# Side-chain substitutions in a minibinder against a plasmid stabilization system protein

The target is the plasmid stabilization system protein of Xenorhabdus innexi.

Target sequence: MTMHVIWEDKAISDRLGIFEGLYQHNPRAAEDTDEVFEDKVGLLETNPLLGVANPHSKGRVLKLKSIPFNIYYDEQGRTVRIMRILHQKRQYP

Starting binder sequence: MDIEEILEGVDLDELPPEARRVVEEKLPQYEEAERRVRSGASTRANLRRSARLVFEIIQILREVRREAQ

Co-folded model of the target and the binder:
């Protein structure tokens, strides 16, 4: 079963800000980080339950190991909605 | 860094003419790159473009501040 992935506006803003911020200091890190985001979001198309259930809100958290970010997403029906991408030291309700 | 944060408190009318011209040229280009990222079109290329435009705007504003001292 293949899910439809959509990005919420806040998640797109997160992605832009992360890339722009990293690029100023290390363009290669910005590229590598965004590639991880694309790869992991791509995995959710066939593995929407890959992230862990968020105990404090609806949705799931895909905790990345190679970079210090979490992808917050929800899955319902045939849709995966990417809600936020936040640094692991930053809290999300 | 958000483009809105970079421009917060900046009065374009008070910039030196060359700096104002460059910022006014680059802001529409940044907005177009952002729109393309949001639509999913050529996402990586437009992320690079947005990042370069942000960097260029920051550099111009730093130069203005240095010359004002």
């Amino acid at each position: 079963m293949t899910m439809h992935v959509i990005w919420e506006d806040k998640a797109i803003s997160d992605r832009l800000g992360i890339f722009e911020g990293l690029y100023q200091h290390n363009p290669r890190a910005a590229e590598d980080t965004d590639e991880v985001f694309e790869d992991k979001v791509g995995l959710l198309e066939t593995n929407p339950l890959l992230g862990v259930a968020n105990p404090h809100s609806k949705g799931r958290v895909l905790k990345l190991k190679s970079i210090p970010f979490n992808i917050y997403y929800d899955e319902q029906g045939r849709t995966v909605r990417i809600m936020r991408i936040l640094h692991q030291k930053r809290q999300y309700p | 860094m958000d483009i809105e944060e970079i421009l917060e408190g900046v009065d374009l009318d008070e910039l030196p003419p060359e700096a104002r011209r460059v910022v006014e040229e680059k802001l529409p280009q940044y907005e177009e790159a952002e729109r393309r990222v949001r639509s999913g079109a050529s996402t990586r290329a437009n992320l690079r473009r947005s990042a370069r435009l942000v960097f260029e705007i920051i550099q111009i504003l730093r130069e203005v501040r240095r010359e004002a001292q």

All structures and binding effects described here are computed, and none has been measured.

## Leu47Val + Ala51Thr

Both substitutions lie in helix 3 of the starting binder, which serves as the initial template. Leu47 rests against target Leu16 and Phe19, and Ala51 against target Phe19, Glu20 and Tyr23. The pair is computed to be strongly unfavorable and is discarded.

No reliable binding pose emerges. Valine and threonine both branch at the beta carbon, which suits a helix poorly; one also shortens a hydrophobic contact, while the other adds bulk at a probably tight site. Either could be responsible.

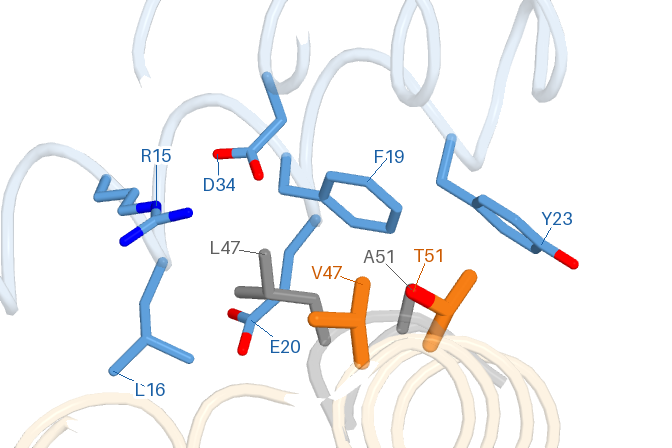
Leu47Val + Ala51Thr overlaid on the template pose, with old side chains in gray, new ones in orange, and target residues, including Leu16, Phe19, Glu20 and Tyr23, in blue. Dashes in these pictures mark polar contacts in a single prediction; the text goes by what most predictions agree on, which may be fewer bonds.

## Glu14Asp + Arg38Phe + Phe55Tyr

Arg38, in binder helix 2, forms a salt bridge with target Asp9, hydrogen bonds to that residue's backbone and to target Ser13, and touches target Ile12. The binder's Glu14, in a loop, and Phe55, in helix 3, have no consistent partner. This mutant is expected to bind about as well as the template, which is retained.

Phe38 covers the same target residues without the polar bonds, and Tyr55 reaches target Gln24, while binder Val37 and Arg52 lose their contacts. Gains and losses may roughly cancel.

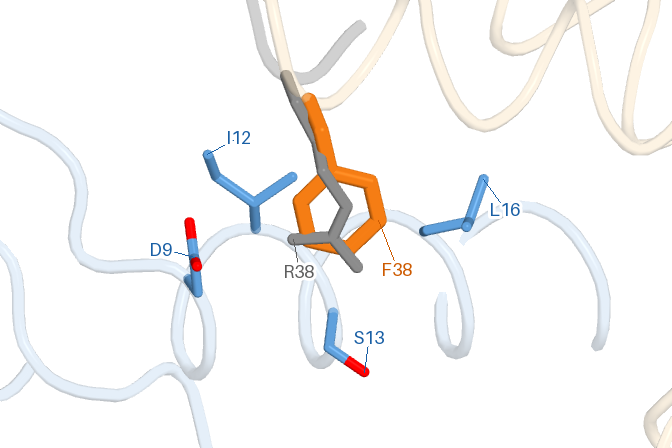
Arg38Phe beside target Asp9, Ile12, Ser13 and Leu16.

## Phe55Tyr

Taken alone, Phe55Tyr adds a hydroxyl to a helix 3 ring that makes no lasting contact with the target. The computed effect is neutral, and the substitution is not adopted. The tyrosine finds no steady partner either, which probably explains the indifference.

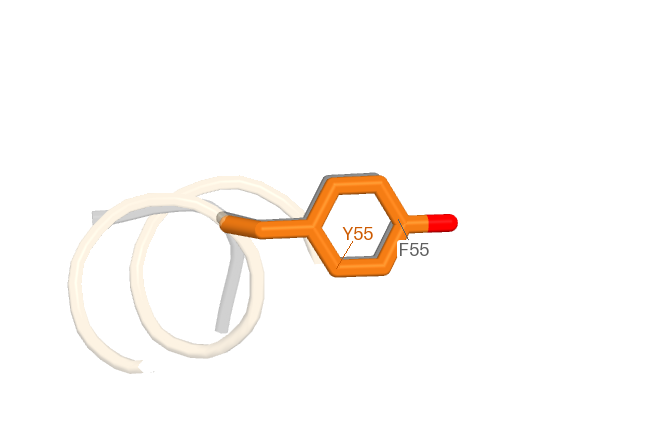
Phe55Tyr, with no target residue near enough to be drawn.

## Arg38Gln + Leu47Val + Arg52Ile

In the template, Arg38 engages target Asp9, Ile12 and Ser13, Leu47 lies on target Leu16 and Phe19, and Arg52, also in helix 3, leans on target Tyr23. Replacing all three is expected to give a weaker binder, so the template stands.

The binder shifts to a different pose, in which Gln38 has no stable contact, Val47 meets target Gln24 and Ile52 grazes target Glu20. Both mutants containing Val47 lose the original pose, which suggests that leucine helps anchor it, although neither isolates that substitution.

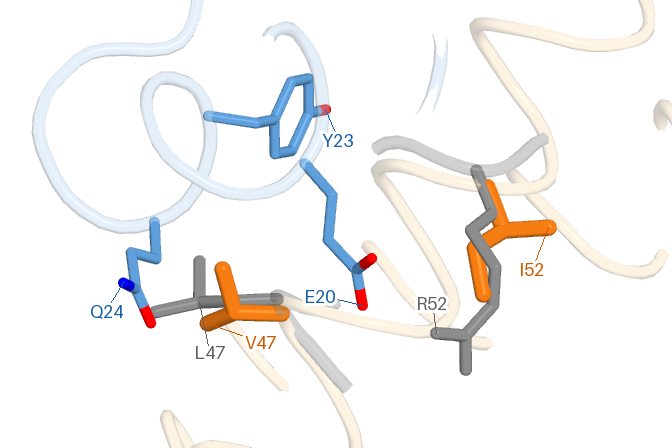
Leu47Val and Arg52Ile near target Glu20, Tyr23 and Gln24, with the template overlaid on the mutant pose.

## Val37Ile + Ser42Leu + Phe55Tyr

Val37, in binder helix 2, touches target Leu16, whereas the binder's loop residue Ser42 and helix 3 residue Phe55 lack regular contacts. Together the substitutions are computed to be favorable, and this mutant becomes the template.

Leu42 settles against target Trp7 and Arg15, Tyr55 meets target Tyr23 and Gln24, and Ile37 brushes target Ile12 and Leu16. Binder Arg38 keeps only its hydrogen bond to target Ser13. Leucine plausibly helps by burying nonpolar surface on the indole ring and the arginine's aliphatic stem. Phe55Tyr alone is neutral, but its share in this combination is unresolved.

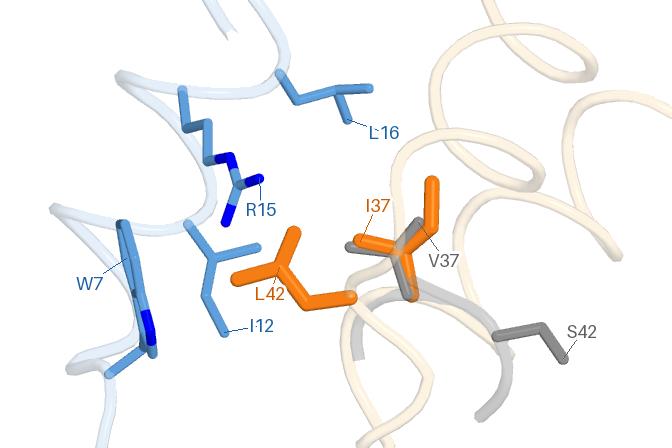
Ser42Leu and Val37Ile near target Trp7, Ile12, Arg15 and Leu16, with the earlier binder overlaid on the mutant pose.

## Arg44Leu

Arg44, in binder helix 3, forms salt bridges with target Asp34 and Glu38 and lies along target Phe19 and Glu35, despite the nearby positive charge of target Arg15. With leucine here, the mutant is expected to be a much weaker binder, and arginine stays.

Leu44 touches only target Phe19. Binder Leu47 and Tyr55 also lose target Arg15 and Tyr23, respectively, although the backbone of binder Met1 gains a hydrogen bond to target Gln24. The likely cost is leaving an acidic patch without a countercharge.

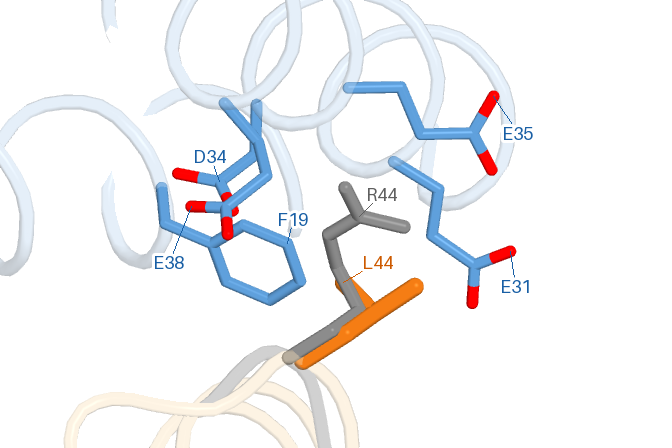
Arg44Leu among target Phe19, Glu31, Asp34, Glu35 and Glu38.

## Tyr30Leu + Leu47Asp

Tyr30, in binder helix 2, hydrogen bonds to target Glu20, and Leu47 sits among target Arg15, Leu16 and Phe19. The double substitution is computed to be highly unfavorable and is dropped.

The mutant cannot be placed on the target with confidence. Burying a carboxylate against leucine and phenylalanine would be costly, and Leu30 cannot supply the tyrosine's hydrogen bond, so both changes may contribute.

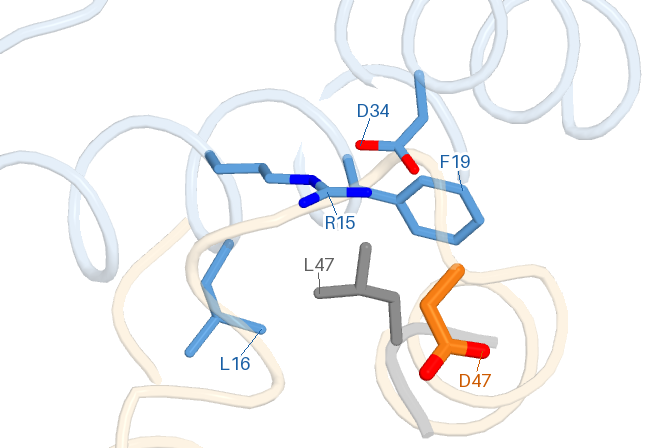
Leu47Asp overlaid on the template pose, near target Arg15, Leu16, Phe19 and Asp34.

## Glu34Leu + Arg38His + Arg44Tyr

On helix 2, the binder's Glu34 touches target Leu16 and its Arg38 hydrogen bonds to target Ser13; on helix 3, Arg44 pairs with target Asp34 and Glu38. A far weaker binder is expected from these substitutions, and none is kept.

Leu34 still contacts target Leu16, and His38 meets target Ile12. Tyr44 lies against target Phe19 and hydrogen bonds to target Glu31, but the salt bridges vanish. Binder Val54 and Tyr55 lose contacts too. As with Arg44Leu, the missing charge is the probable main cause.

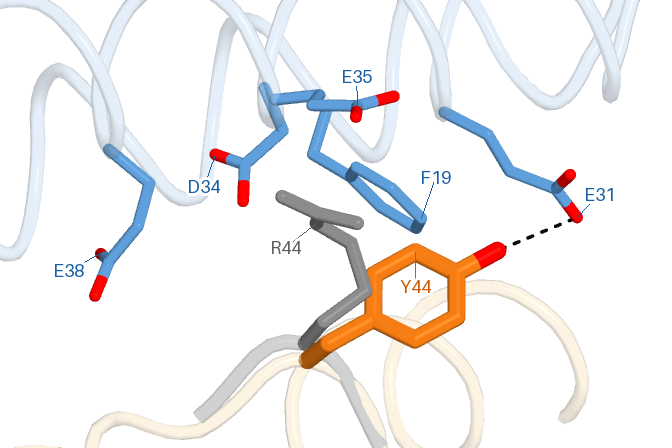
Arg44Tyr with target Phe19, Glu31, Asp34, Glu35 and Glu38.

## Glu34Ser + Ser50Ala

These substitutions shorten binder Glu34, which rests on target Leu16, and remove the hydroxyl through which Ser50, in helix 3, bonds to target Glu20. They are computed to be neither favorable nor unfavorable, leaving the template unchanged.

Ser34 and Ala50 only skim target Leu16, with Ala50 also grazing target Glu20, and the binder's Met1 backbone bonds to target Gln24. Neither original contact appears essential, perhaps because binder Tyr30 still supplies a hydrogen bond to that glutamate.

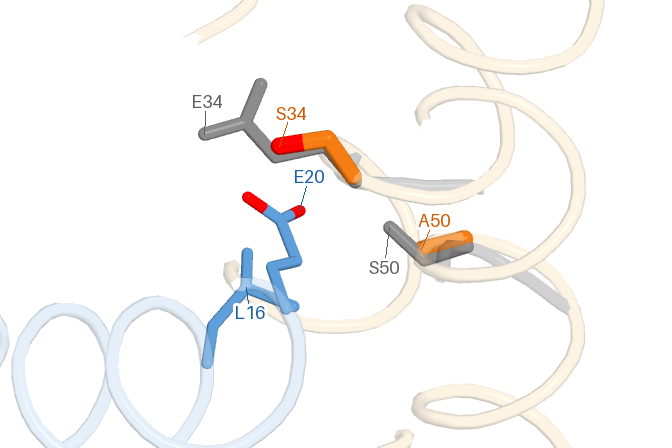
Glu34Ser + Ser50Ala beside target Leu16 and Glu20.

## Arg38Phe + Ser50Ala

In the present template, Arg38 hydrogen bonds to target Ser13, and Ser50 to target Glu20. Exchanging both for nonpolar residues is computed to be favorable, and both substitutions enter the template.

Phe38 spreads over target Asp9, Ile12 and Ser13. Ala50 lightly touches target Leu16 and Glu20, while binder Val54 loosens from the latter. Each substitution has appeared in a neutral mutant, so context seems to matter. One reading is that phenylalanine previously displaced a salt-bridged arginine, whereas here that bridge is already gone and the ring's packing comes at little cost.

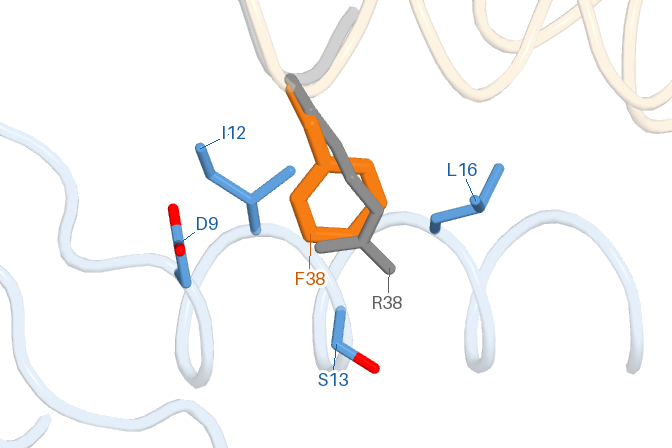
Arg38Phe against target Asp9, Ile12, Ser13 and Leu16.

## Arg52Pro

Binder Arg52, in helix 3, now makes only glancing contact with target Tyr23. The proline mutant is expected to be an equivalent binder and is not carried forward.

Pro52 sits against that tyrosine. Binder Arg48 shifts its packing from target Phe19 to Glu31, and binder Val54 regains target Glu20. Proline usually strains a helix, so the closer contacts may be offsetting a backbone penalty.

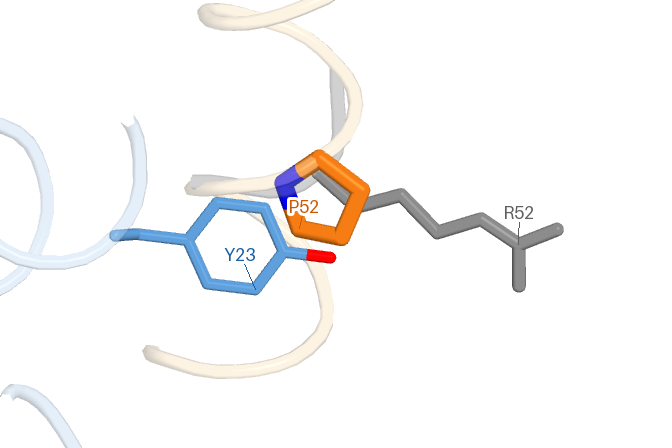
Arg52Pro next to target Tyr23.

## Phe38Arg + Arg44Lys

Binder Phe38, which covers target Asp9, Ile12 and Ser13, reverts to arginine. Lysine replaces Arg44, which bridges to target Asp34 and Glu38 and also contacts target Phe19, Glu31 and Glu35. The result is computed to be very unfavorable, and the template is kept.

Arg38 offers only a hydrogen bond to target Ser13. Lys44 preserves the salt bridges but packs against target Asp34 alone, and binder Leu47 and Tyr55 lose contacts. Charge may therefore be insufficient without arginine's broad, flat guanidinium group, though the simultaneous loss of Phe38 prevents a clean assignment.

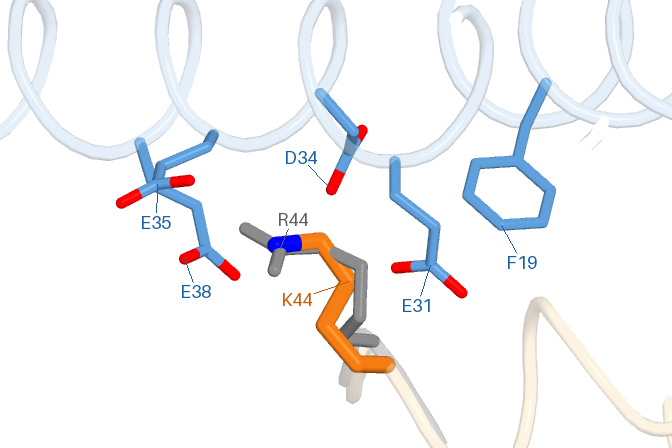
Arg44Lys amid target Phe19, Glu31, Asp34, Glu35 and Glu38.

## Leu47Glu + Arg48Trp + Val54Asn

All three positions lie in binder helix 3. Leu47 contacts target Arg15, Leu16 and Phe19; Arg48 lies on target Phe19 and pairs with target Glu31; Val54 grazes target Glu20 and Gln24. The mutant is expected to be a much weaker binder and is set aside.

No dependable complex is predicted. Glu47 puts a charge on a largely hydrophobic surface, echoing Leu47Asp, while Trp48 trades a salt bridge for bulk. Either could plausibly disrupt the interface.

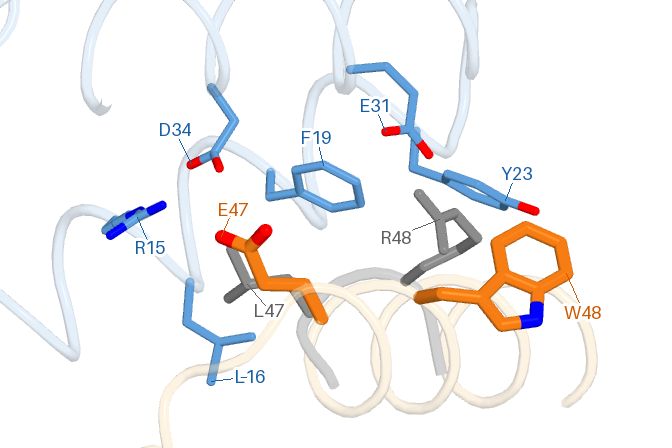
Leu47Glu and Arg48Trp overlaid on the template pose, with target residues including Leu16, Phe19, Tyr23 and Glu31.

## Arg44Leu with Phe38 and Ala50 present

Leucine again replaces binder Arg44, the salt-bridge partner of target Asp34 and Glu38, now in the updated template. The substitution is computed to be unfavorable and is not retained.

Leu44 touches target Phe19 and Glu31 but cannot form ion pairs. Binder Leu47 loses target Arg15, and binder Arg48 loses target Phe19, while the Met1 backbone bonds to target Gln24. A penalty in both backgrounds supports the inference that nonpolar contact cannot stand in for arginine here.

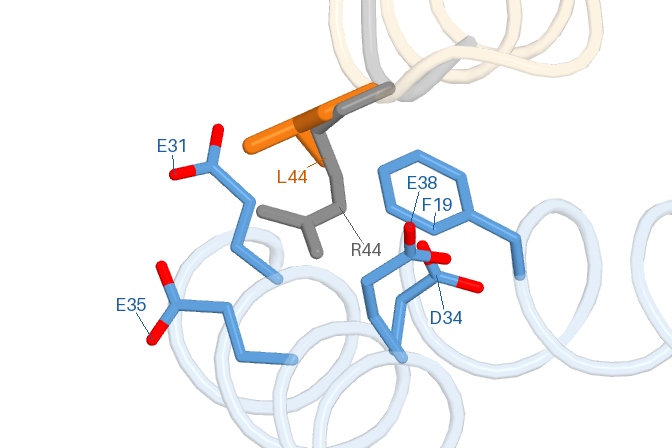
Arg44Leu facing target Phe19, Glu31, Asp34, Glu35 and Glu38.

## Tyr30His + Phe38His + Ala41Glu

Binder Tyr30 touches and hydrogen bonds to target Glu20, Phe38 covers target Asp9, Ile12 and Ser13, and the loop residue Ala41 has no steady partner. Computed binding is essentially unchanged by the three substitutions, so the template remains.

His30 preserves the hydrogen bond, His38 keeps the ring contacts and bonds to target Ser13, and Glu41 stays unengaged. Among other gains, binder Arg44 pairs with target Glu31. Histidine seems able to act as a donor at one site and a flat ring at the other.

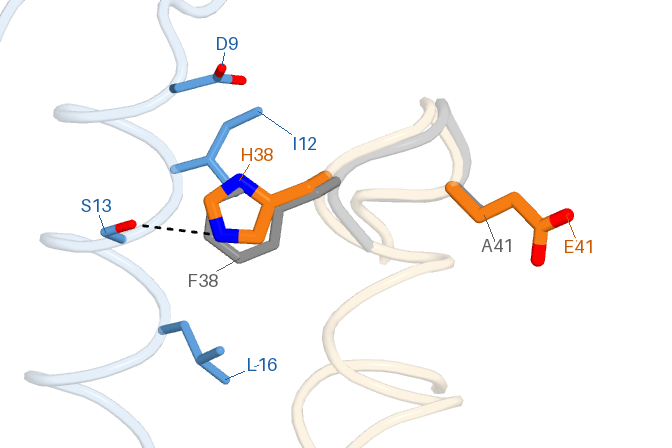
Phe38His and Ala41Glu, shown with target Asp9, Ile12, Ser13 and Leu16.

## Arg52Leu

A hydrophobic, helix-favoring residue replaces binder Arg52, which just reaches target Tyr23. The mutant is expected to be neither a stronger nor a weaker binder, and arginine is kept.

Leu52 makes an equally faint contact, and binder Tyr55 slips off the same target tyrosine. Together with the proline result, this suggests that position 52 contributes little.

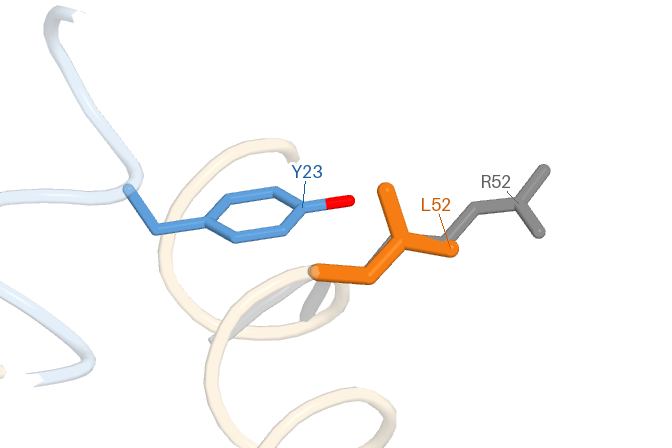
Arg52Leu alongside target Tyr23.

## Ile37Asn + Phe38Ile + Ala50Thr

In the template, Ile37 brushes target Ile12 and Leu16, Phe38 lies across target Asp9, Ile12 and Ser13, and Ala50 skims target Leu16 and Glu20. The combination is computed to be strongly unfavorable and goes no further.

Without a trustworthy pose, the causes are conjectural. Asn37 brings an amide to a nonpolar patch, Ile38 replaces a flat ring with a branched chain, and Thr50 may crowd a site that accepts serine or alanine.

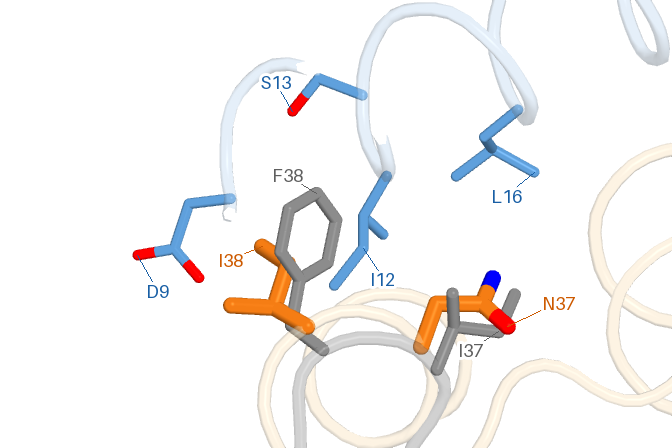
Ile37Asn and Phe38Ile overlaid on the template pose, near target Asp9, Ile12, Ser13 and Leu16.

## Ile58Arg

Ile58, in binder helix 3, has only marginal contact with target Gln24. The arginine mutant is expected to be a stronger binder and becomes the template.

Arg58 touches that glutamine just as lightly. Elsewhere, binder Met1 meets target Glu20, and Arg44 adds a hydrogen bond to the backbone of target Asp34. The local contacts do not explain the gain, though extra positive charge may complement this acidic target surface.

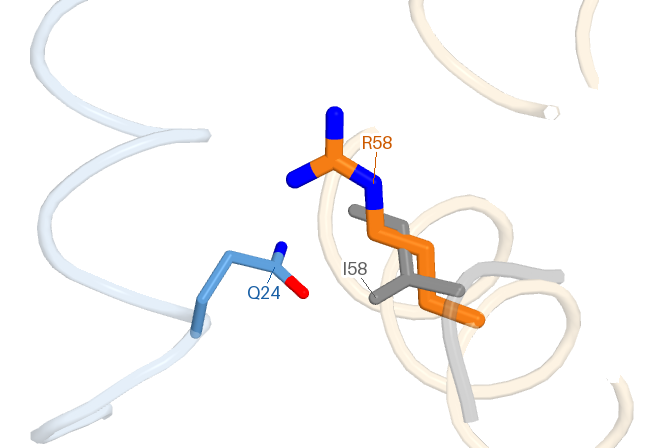
Ile58Arg close to target Gln24.

## Val37Ile + Arg38Phe + Ser42Leu + Ser50Ala + Phe55Tyr + Ile58Arg

The best design overall carries these six substitutions. It is expected to be a much stronger binder than the starting design, and its interface is predicted with confidence.

Final binder sequence: MDIEEILEGVDLDELPPEARRVVEEKLPQYEEAERRIFSGALTRANLRRAARLVYEIRQILREVRREAQ

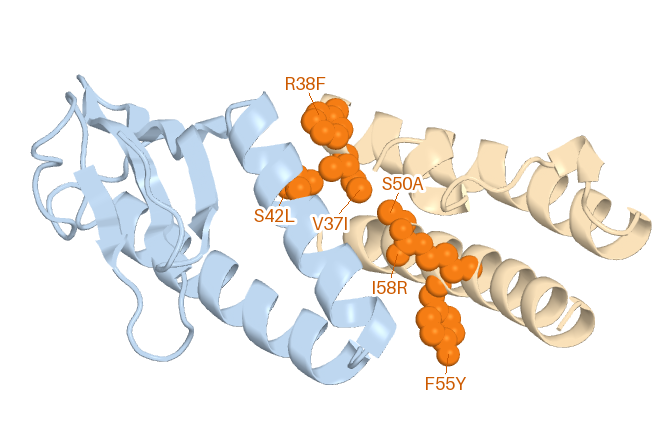
The whole final complex, with the target in pale blue, the binder in pale orange and side chains that differ from the start as orange spheres.

## What the target wants from a binder

The predictions favor an interface built around binder Arg44 and Leu47. Arginine at 44 combines salt bridges to target Asp34 and Glu38 with packing against target Phe19, while leucine at 47 covers target Arg15, Leu16 and Phe19. Binder Ala51 and Arg48 also flank that phenylalanine, with Arg48 pairing with target Glu31, although neither is tested alone.

Around this center, the favored binder has a flat ring at 38 over target Ile12, hydrophobic residues at 37 and 42 toward target Leu16 and Trp7, a hydrogen-bond donor at 30 for target Glu20, a small residue at 50 and tyrosine at 55. These preferences rest on combined substitutions; only arginine at 58 is computed to be favorable by itself. Binder positions 34 and 52 appear tolerant.

The predictions argue against replacing Arg44, possibly even with lysine, and against acidic residues or valine at binder position 47. Beta-branched residues at 38, 50 and 51 and a polar residue at 37 are also best avoided, with the caveat that each appears only alongside other substitutions.